Scientist: The target is a DUF4394 domain-containing protein from Alphaproteobacteria: MAAQDPYSSNAPTADGPANRIFAVVPSDSLDLAFVTTGVFVGQGGDLAVQDRSSGEAVVFRNLADGTGLPIRVARVLATGTTAGQIVGMA

The starting nanobody, numbered sequentially along its chain, is: QVQLVESGGGLVQAGGSLRLSCAASRSVSGIVLMGWYRQAPGKQRELVADIDSDGDTYYADSVKGRFTIARDNAKNTAYLQMNSLKPEDTAVYYCNAILQRRGLQVLWGQGTQVTVSS

Backbone model:
């Protein structure tokens, strides 16, 4: 385990609180509270996200129940999303 | 099956306070996050505050300093103390929880109306 600076205002530990989880409410207009490092879908289907560089929709199709994607997104779109039980990780 | 039961909403004058409560319908282990979202008329549901099982909190900028979230892990209950309420806080407030058992499960309450009059 690499050493961490425990007194830095933004220095996480190796097993510290760097990862947070939050419910994802898909929206065509509202960004997530955090840019994700991962997205979990508990109920499979399609997951539409907004590509941060182009602003265009990117759809991950036919995700299985319990799939985790290691993706960085700021918005999960309502249009094109049929997956449910969506959890963001940051 | 676990359900979230909300209470504490209502009508209050601007500058007033309300305390929302959200309890899981049965005792369960594995609730890793509890929190509150709100949805005003014509707007999308937005995160207000949450708290994890270690007591780490998040607050939206619009409520920081006015709202306080707390959690009683033994009772599987979250509380949202809302002080210095403003008309723009008017919304339906939804309790949210994330349960980790066999994977992650997202739970929502039915919503409780908070109306702040001027």
């Amino acid at each position: 385990m690499a050493a961490q600076d425990p007194y830095s205002s933004n220095a996480p530990t190796a097993d510290g609180p760097a990862n947070r989880i939050f419910a994802v409410v898909p929206s065509d207009s509202l960004d997530l509270a955090f840019v994700t490092t991962g997205v979990f879908v508990g109920q499979g289907g399609d997951l539409a996200v907004q590509d941060r560089s182009s602003g265009e929709a990117v759809v991950f199709r036919n995700l299985a129940d319990g799939t985790g994607l290691p993706i960085r997104v700021a918005r999960v779109l309502a249009t094109g999303t049929t997956a449910g039980q969506i959890v963001g990780m940051a | 099956q676990v359900q979230l039961v909300e209470s504490g909403g209502g009508l209050v004058q601007a500058g007033g306070s309300l305390r929302l409560s959200c309890a899981a319908s049965r005792s369960v282990s594995g609730i890793v996050l509890m929190g509150w979202y709100r949805q005003a008329p014509g707007k999308q549901r937005e995160l207000v505050a949450d708290i994890d099982s270690d007591g780490d909190t998040y607050y939206a900028d619009s409520v920081k300093g006015r709202f306080t979230i707390a959690r009683d892990n033994a009772k599987n209950t979250a509380y949202l103390q809302m002080n210095s309420l403003k008309p723009e806080d008017t919304a339906v407030y939804y309790c949210n929880a994330i349960l980790q058992r066999r994977g992650l499960q997202v739970l929502w309450g039915q919503g409780t109306q908070v109306t702040v009059s001027s």

Colleague: All structures and binding changes here are computational predictions, with no measurement to confirm them.

Scientist: What happens with Ser29Asp in CDR1 and Leu104Phe in CDR3?

Colleague: The variant is predicted to bind better and becomes the template, the design that subsequent substitutions build on. Phe104 keeps leucine's contacts with target Phe40 and Val87 and also reaches Ile21, so the larger ring plausibly covers this hydrophobic patch more fully. Binder position 29 makes no lasting contact either way, though its contribution cannot be separated out.

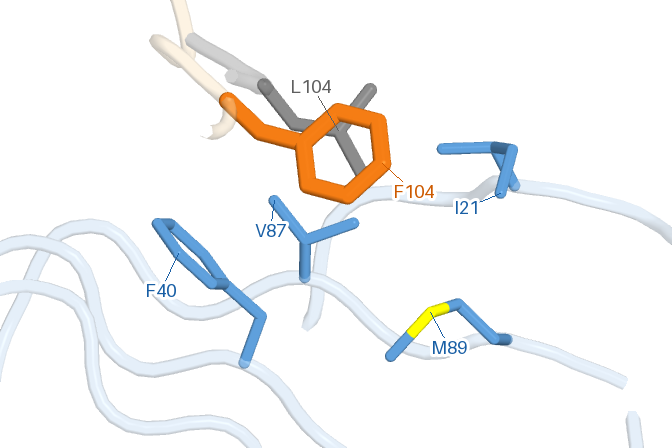
Leu104Phe beside target Ile21, Phe40, Val87 and Met89, with the old side chain gray, the new one orange and target residues blue. In every panel, a dashed line is a polar contact in that particular model; the text goes by what most predictions agree on, which may be fewer bonds.

Scientist: And Ile98Leu with Phe104Met, both in CDR3?

Colleague: The modelled interaction gets much weaker, so the template stands. Ile98 lay against target Ile21, Phe22, Ala23 and Val87, next to the Phe104 patch. The variant has no reliable placement, so its contacts are unknown. Both replacements are hydrophobic, which suggests that shape matters too.

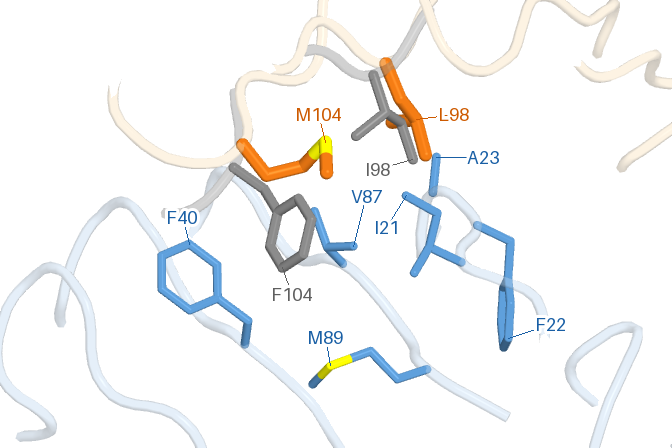
Ile98Leu and Phe104Met with target Ile21, Phe22, Ala23, Phe40, Val87 and Met89.

Scientist: What about Asp50Gln and Tyr58Ile in CDR2, plus Val106Gln in CDR3?

Colleague: That is predicted to bind far worse and is dropped. In the template, Asp50 forms a salt bridge with target Arg20, Tyr58 rests on target Ala33 and Phe34, and Val106 lies against target Gln85, hydrogen bonding through its backbone. With all these sites altered and no dependable pose, the cause stays open.

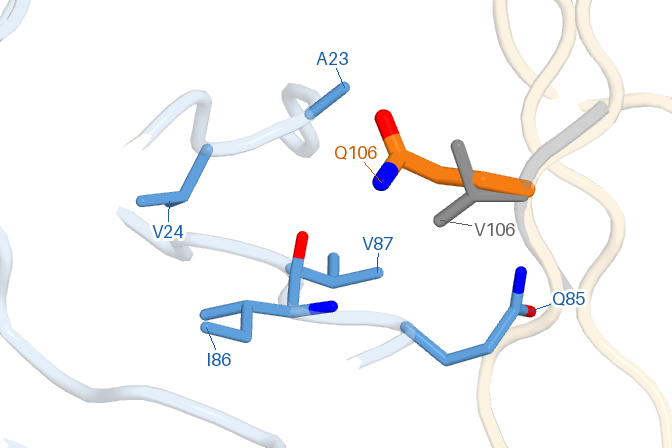
Val106Gln, laid onto the template's pose, near target Ala23, Gln85, Ile86 and Val87.

Scientist: How do Asn96Leu, Ile98Phe and Phe104Tyr fare in CDR3?

Colleague: The modelled interaction is far weaker, and the template stays. Asn96 only grazed target Ala23, while Ile98 and Phe104 shared the hydrophobic surface around target Ile21 and Val87. Extra bulk might crowd that surface, but the variant's position is too uncertain to tell.

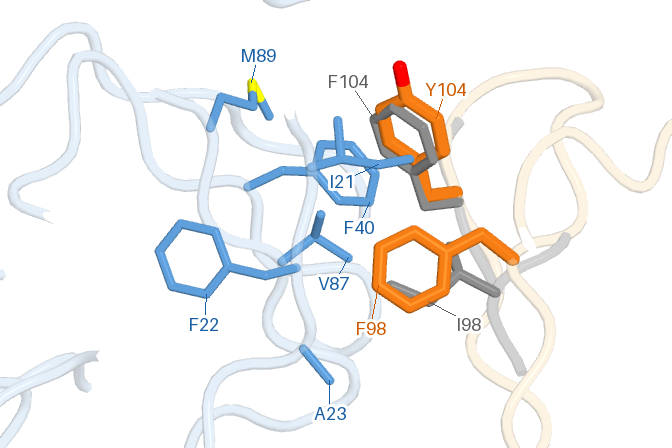
Ile98Phe and Phe104Tyr near target Ile21, Phe22, Ala23, Phe40 and Val87.

Scientist: Suppose Phe104Tyr comes with just Asn96Gln.

Colleague: It is predicted to bind worse and is set aside. Gln96 sits more fully against target Ala23 and Tyr104 keeps the phenylalanine's partners, but framework Arg45 loses target Val25. A hydroxyl may be unwelcome on a nonpolar patch, or the longer glutamine may nudge the binder.

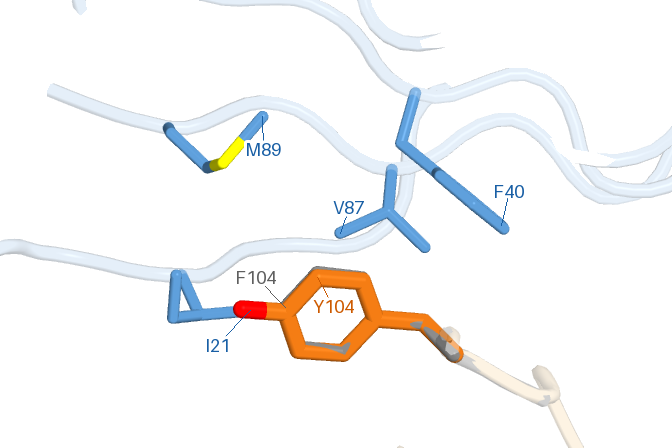
Phe104Tyr beside target Ile21, Phe40, Val87 and Met89.

Scientist: The next round pairs Phe104Asp with Val106Ser.

Colleague: The modelled interaction weakens sharply, and neither is kept. No trustworthy pose emerges. Aspartate would put a charge where the ring covered target Ile21, Phe40 and Val87, which is probably costly. Serine could still make the backbone bond to target Gln85, but offers less surface than valine.

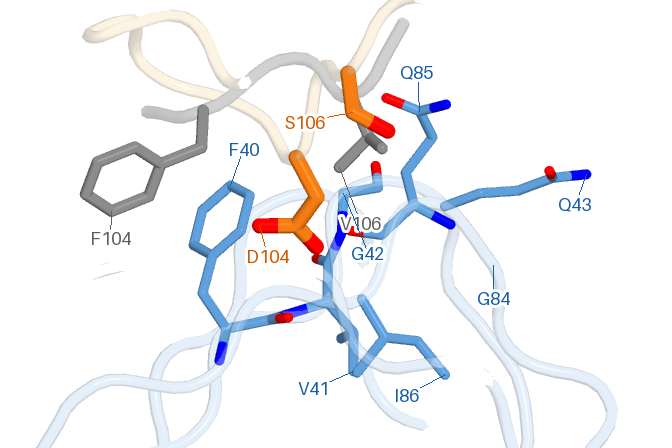
Phe104Asp and Val106Ser, laid onto the template's pose, near target Phe40, Gln85 and Ile86.

Scientist: What of Leu33Gln in CDR1, with Thr57Ala and Tyr58Asp in CDR2?

Colleague: This variant is predicted to bind worse, leaving the template unchanged. Gln33 trades leucine's contact with target Phe22 for a hydrogen bond to the target Ile21 backbone. Position 57 skims target Arg20 as before. The short Asp58 holds on to target Phe34 but loses Ala33, so reduced packing may outweigh the new bond.

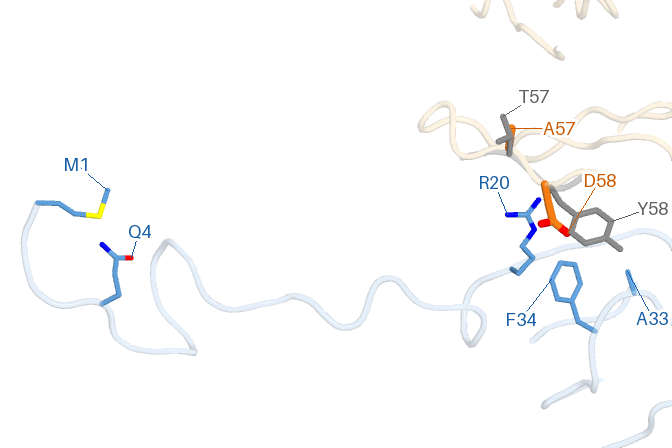
Tyr58Asp and Thr57Ala near target Arg20, Ala33 and Phe34.

Scientist: And Leu33Phe together with Phe104Ile and Gln105Leu?

Colleague: The modelled interaction gets much weaker, so we keep the template. Phe33 adds target Ala23 to Phe22, and position 105 in CDR3 still only brushes target Gln85. Binder Gln44 gains a hydrogen bond to the target Asp28 backbone, and binder Asp52 a salt bridge to Arg20. Ile104, however, retains only target Phe40, and losing Ile21 and Val87 may cost more than those gains return.

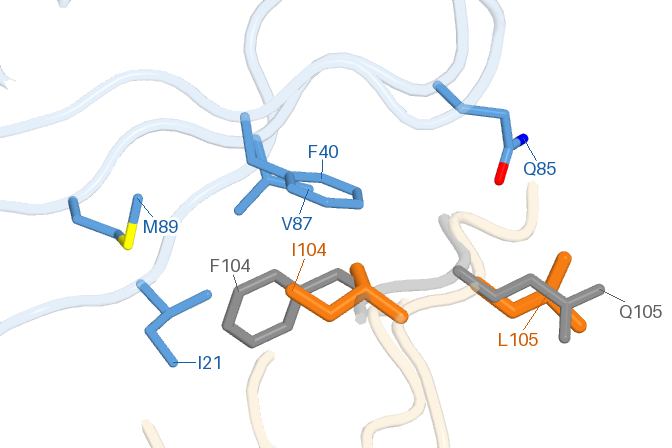
Phe104Ile and Gln105Leu with target Ile21, Phe40, Gln85, Val87 and Met89.

Scientist: How about Leu33Asn, Gln105Thr and, in CDR2, Asp56Arg?

Colleague: That combination is predicted to bind better and becomes the template. Asn33 leaves target Phe22 to lie against Ile21 and hydrogen bond to its backbone. Where Asp56 hardly reached target Arg20, Arg56 stretches along Ala18 and Arg20 and bonds to the backbone of Ala18 and Asn19. This brings positive charges close together, but binder Asp52 gains a salt bridge to Arg20 that may offset the repulsion. Thr105 stays marginal. The new polar contacts are a likely explanation, though no substitution is isolated.

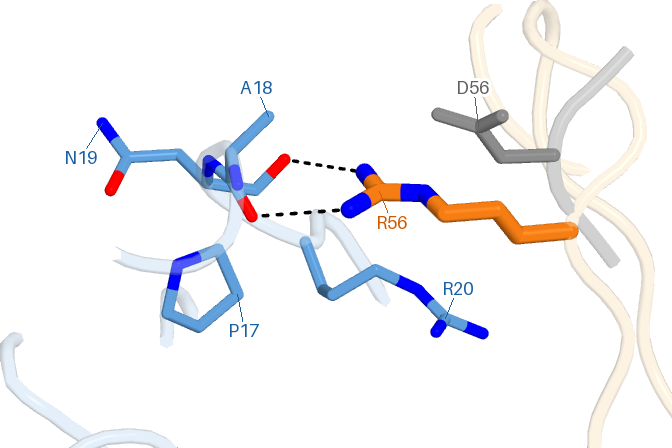
Asp56Arg beside target Pro17, Ala18, Asn19 and Arg20.

Scientist: What do Tyr58Phe and Val106Tyr do?

Colleague: They make the modelled interaction far weaker and are discarded. Phe58 keeps target Ala33 and Phe34. Tyr106 spreads from target Gln85 onto Ile86 and Val87, bonding to the Ile86 backbone in place of the earlier bond to Gln85. Meanwhile, binder Asp50 and Asp52 both lose their salt bridges to target Arg20, so the local gain may disturb the wider fit.

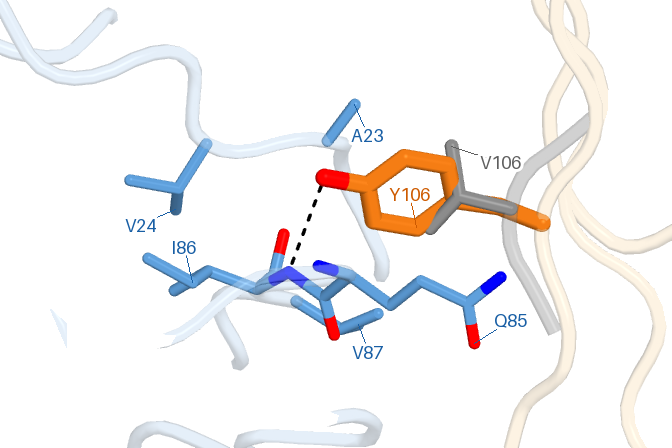
Val106Tyr near target Ala23, Gln85, Ile86 and Val87.

Scientist: And Arg56Phe with Tyr58Arg?

Colleague: The pair is predicted to bind much worse, and the template holds. Phe56 touches target Arg20, but its ring cannot donate arginine's hydrogen bonds to Ala18 and Asn19. Arg58 adds target Phe22 to Ala33 and Phe34, yet brings positive charge into Arg20's neighborhood. Either effect could contribute.

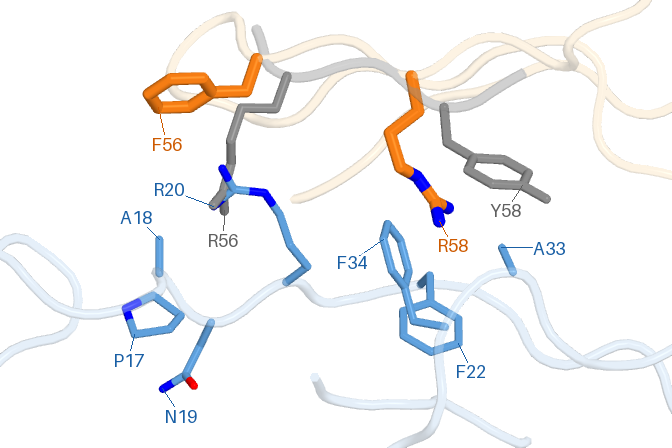
Tyr58Arg and Arg56Phe near target Ala18, Asn19, Arg20, Phe22, Ala33 and Phe34.

Scientist: Next come Tyr58Glu and Tyr59Arg in CDR2, with Ile98Val.

Colleague: The modelled interaction gets stronger, making this the new template. Glu58 keeps target Ala33 and Phe34 and forms a salt bridge with Arg20, while binder Asp50 loses its own. Glutamate's extra length may allow what aspartate could not do here. The smaller Val98 retains target Ala23 and Val87 but releases Ile21 and Phe22, and binder Asn33 now meets Phe22. Binder Gln44 gains a hydrogen bond to target Asp28. Position 59 has no persistent contact before or after, and the credit belongs to the set.

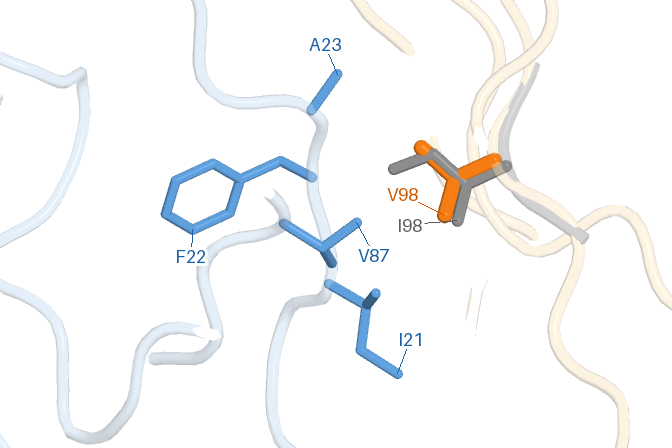
Ile98Val beside target Ile21, Phe22, Ala23 and Val87.

Scientist: What follows from Asp50Ile, Thr57Tyr and Glu58Leu, all in CDR2?

Colleague: The design is predicted to bind far worse and is not adopted. Leu58 keeps only target Ala33, Ile50 remains peripheral, and Tyr57 loses threonine's faint touch on target Arg20. Arg20 also loses binder Asp52 and Arg56, and the Gln44 bond to target Asp28 goes. Binder Val98 and Val106 pick up target Phe22 and Ala23 respectively, which apparently cannot make up for the lost polar network.

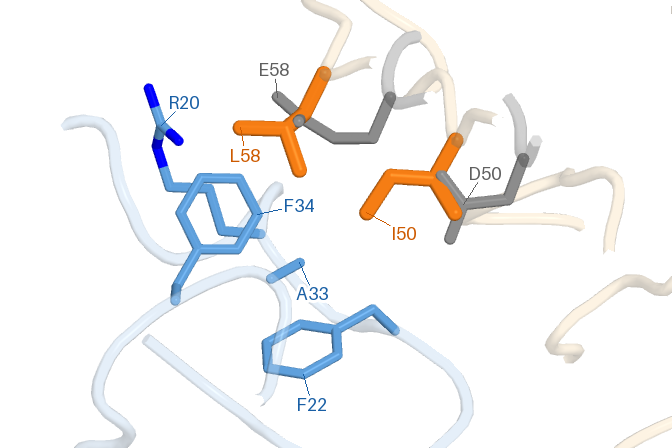
Glu58Leu and Asp50Ile near target Arg20, Phe22, Ala33 and Phe34.

Scientist: And Asn33Phe, Arg56Trp and Glu58Gly?

Colleague: The modelled interaction becomes much weaker, so the template remains. Phe33 covers target Ile21, Phe22 and Ala23, and Trp56 lies on Arg20 and Phe34, but both give up their hydrogen bonds to the target backbone. Gly58 loses glutamate's salt bridge and packing, and framework Tyr37 loses its bond to target Ala23. Aromatic surface seems a poor exchange for these directional contacts.

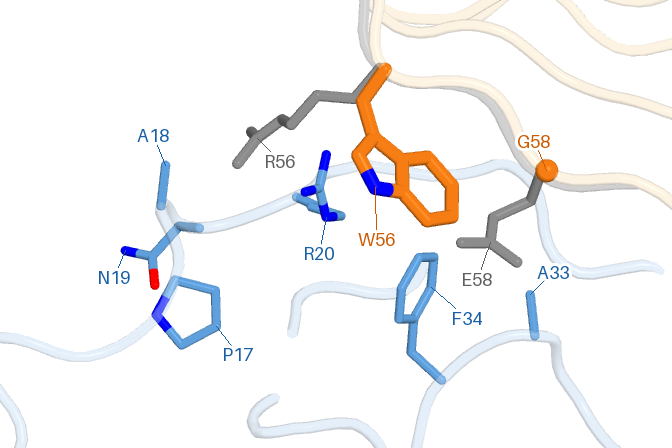
Arg56Trp and Glu58Gly near target Ala18, Asn19, Arg20, Ala33 and Phe34.

Scientist: What about reverting with Asp29Ser, alongside Asp54Asn in CDR2?

Colleague: That is predicted to bind much worse and is left behind. The binder adopts a different pose, although position 29 has no stable contact either way and Asp54 had only brushed target Ala18, a touch Asn54 lacks. Both substitutions remove negative charge, but the contacts do not explain the result.

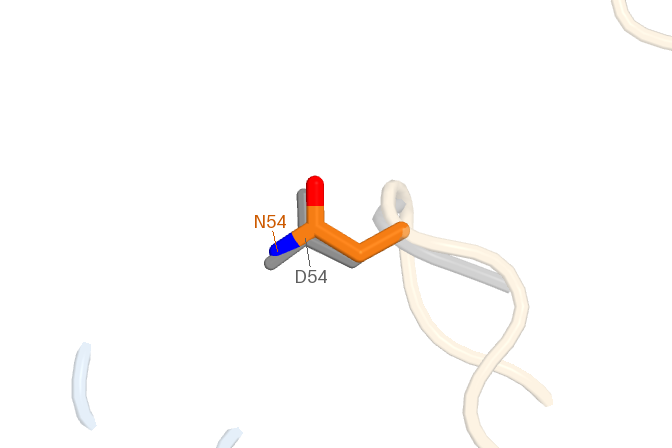
Asp54Asn, with the old binder laid onto the new pose and no target residue close enough to draw.

Scientist: And Asp54Phe, Phe104Val and Val106Asp?

Colleague: The modelled interaction is far weaker, and the template is retained. The variant cannot be placed with confidence. Valine probably cannot span target Ile21, Phe40, Val87 and Met89 as Phe104 does by now. Asp106 would put a charge where valine met target Gln85, and Phe54 adds bulk near target Ala18.

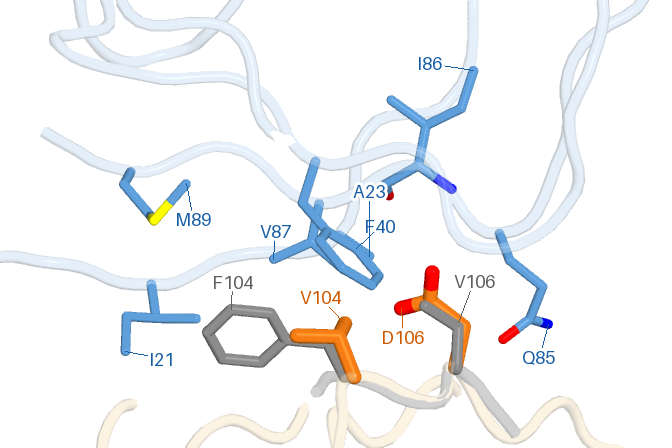
Phe104Val and Val106Asp, laid onto the template's pose, near target Ile21, Phe40, Gln85, Val87 and Met89.

Scientist: Which design comes out best overall?

Colleague: The round twelve template, carrying Ser29Asp, Leu33Asn, Asp56Arg, Tyr58Glu, Tyr59Arg, Ile98Val, Leu104Phe and Gln105Thr. It is predicted to bind far better than the start, with a confidently modelled interface. Its sequence is: QVQLVESGGGLVQAGGSLRLSCAASRSVDGIVNMGWYRQAPGKQRELVADIDSDGRTERADSVKGRFTIARDNAKNTAYLQMNSLKPEDTAVYYCNAVLQRRGFTVLWGQGTQVTVSS

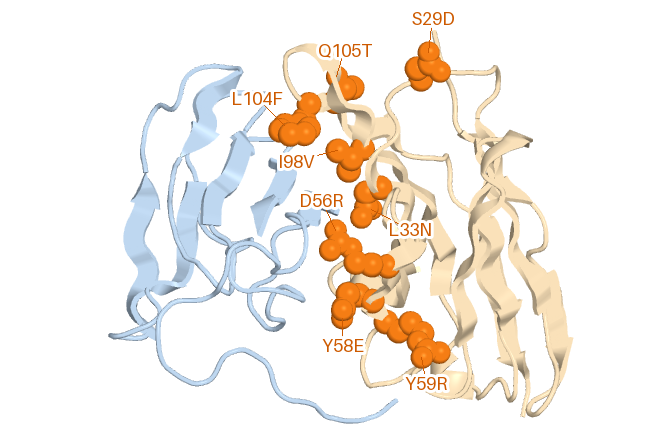
The final complex, with the target pale blue, the binder pale orange and side chains that differ from the start as orange spheres.

Scientist: So what does this target want from a binder?

Colleague: The predictions favor hydrophobic cover from CDR3: phenylalanine at 104 over target Ile21, Phe40, Val87 and Met89, a compact branched residue at 98, and valine at 106 against target Gln85.

They favor polar partners for the target's exposed backbone, with binder Asn33 bonding to Ile21, Arg56 to Ala18 and Asn19, and Tyr37 to Ala23. Target Arg20 suits acidic partners, here Asp52 and Glu58, the latter long enough to lie on target Ala33 and Phe34 as well. The framework contributes too, with Tyr37, Arg45 and Trp108 on target Val25, Gln44 at target Asp28, and Glu46 on target Leu30.

The predictions disfavor smaller or more polar residues at 104, aromatics at 33, 56 or 106, and removing acidic side chains from CDR2. Since the substitutions always come in groups, these preferences are inferences about combinations.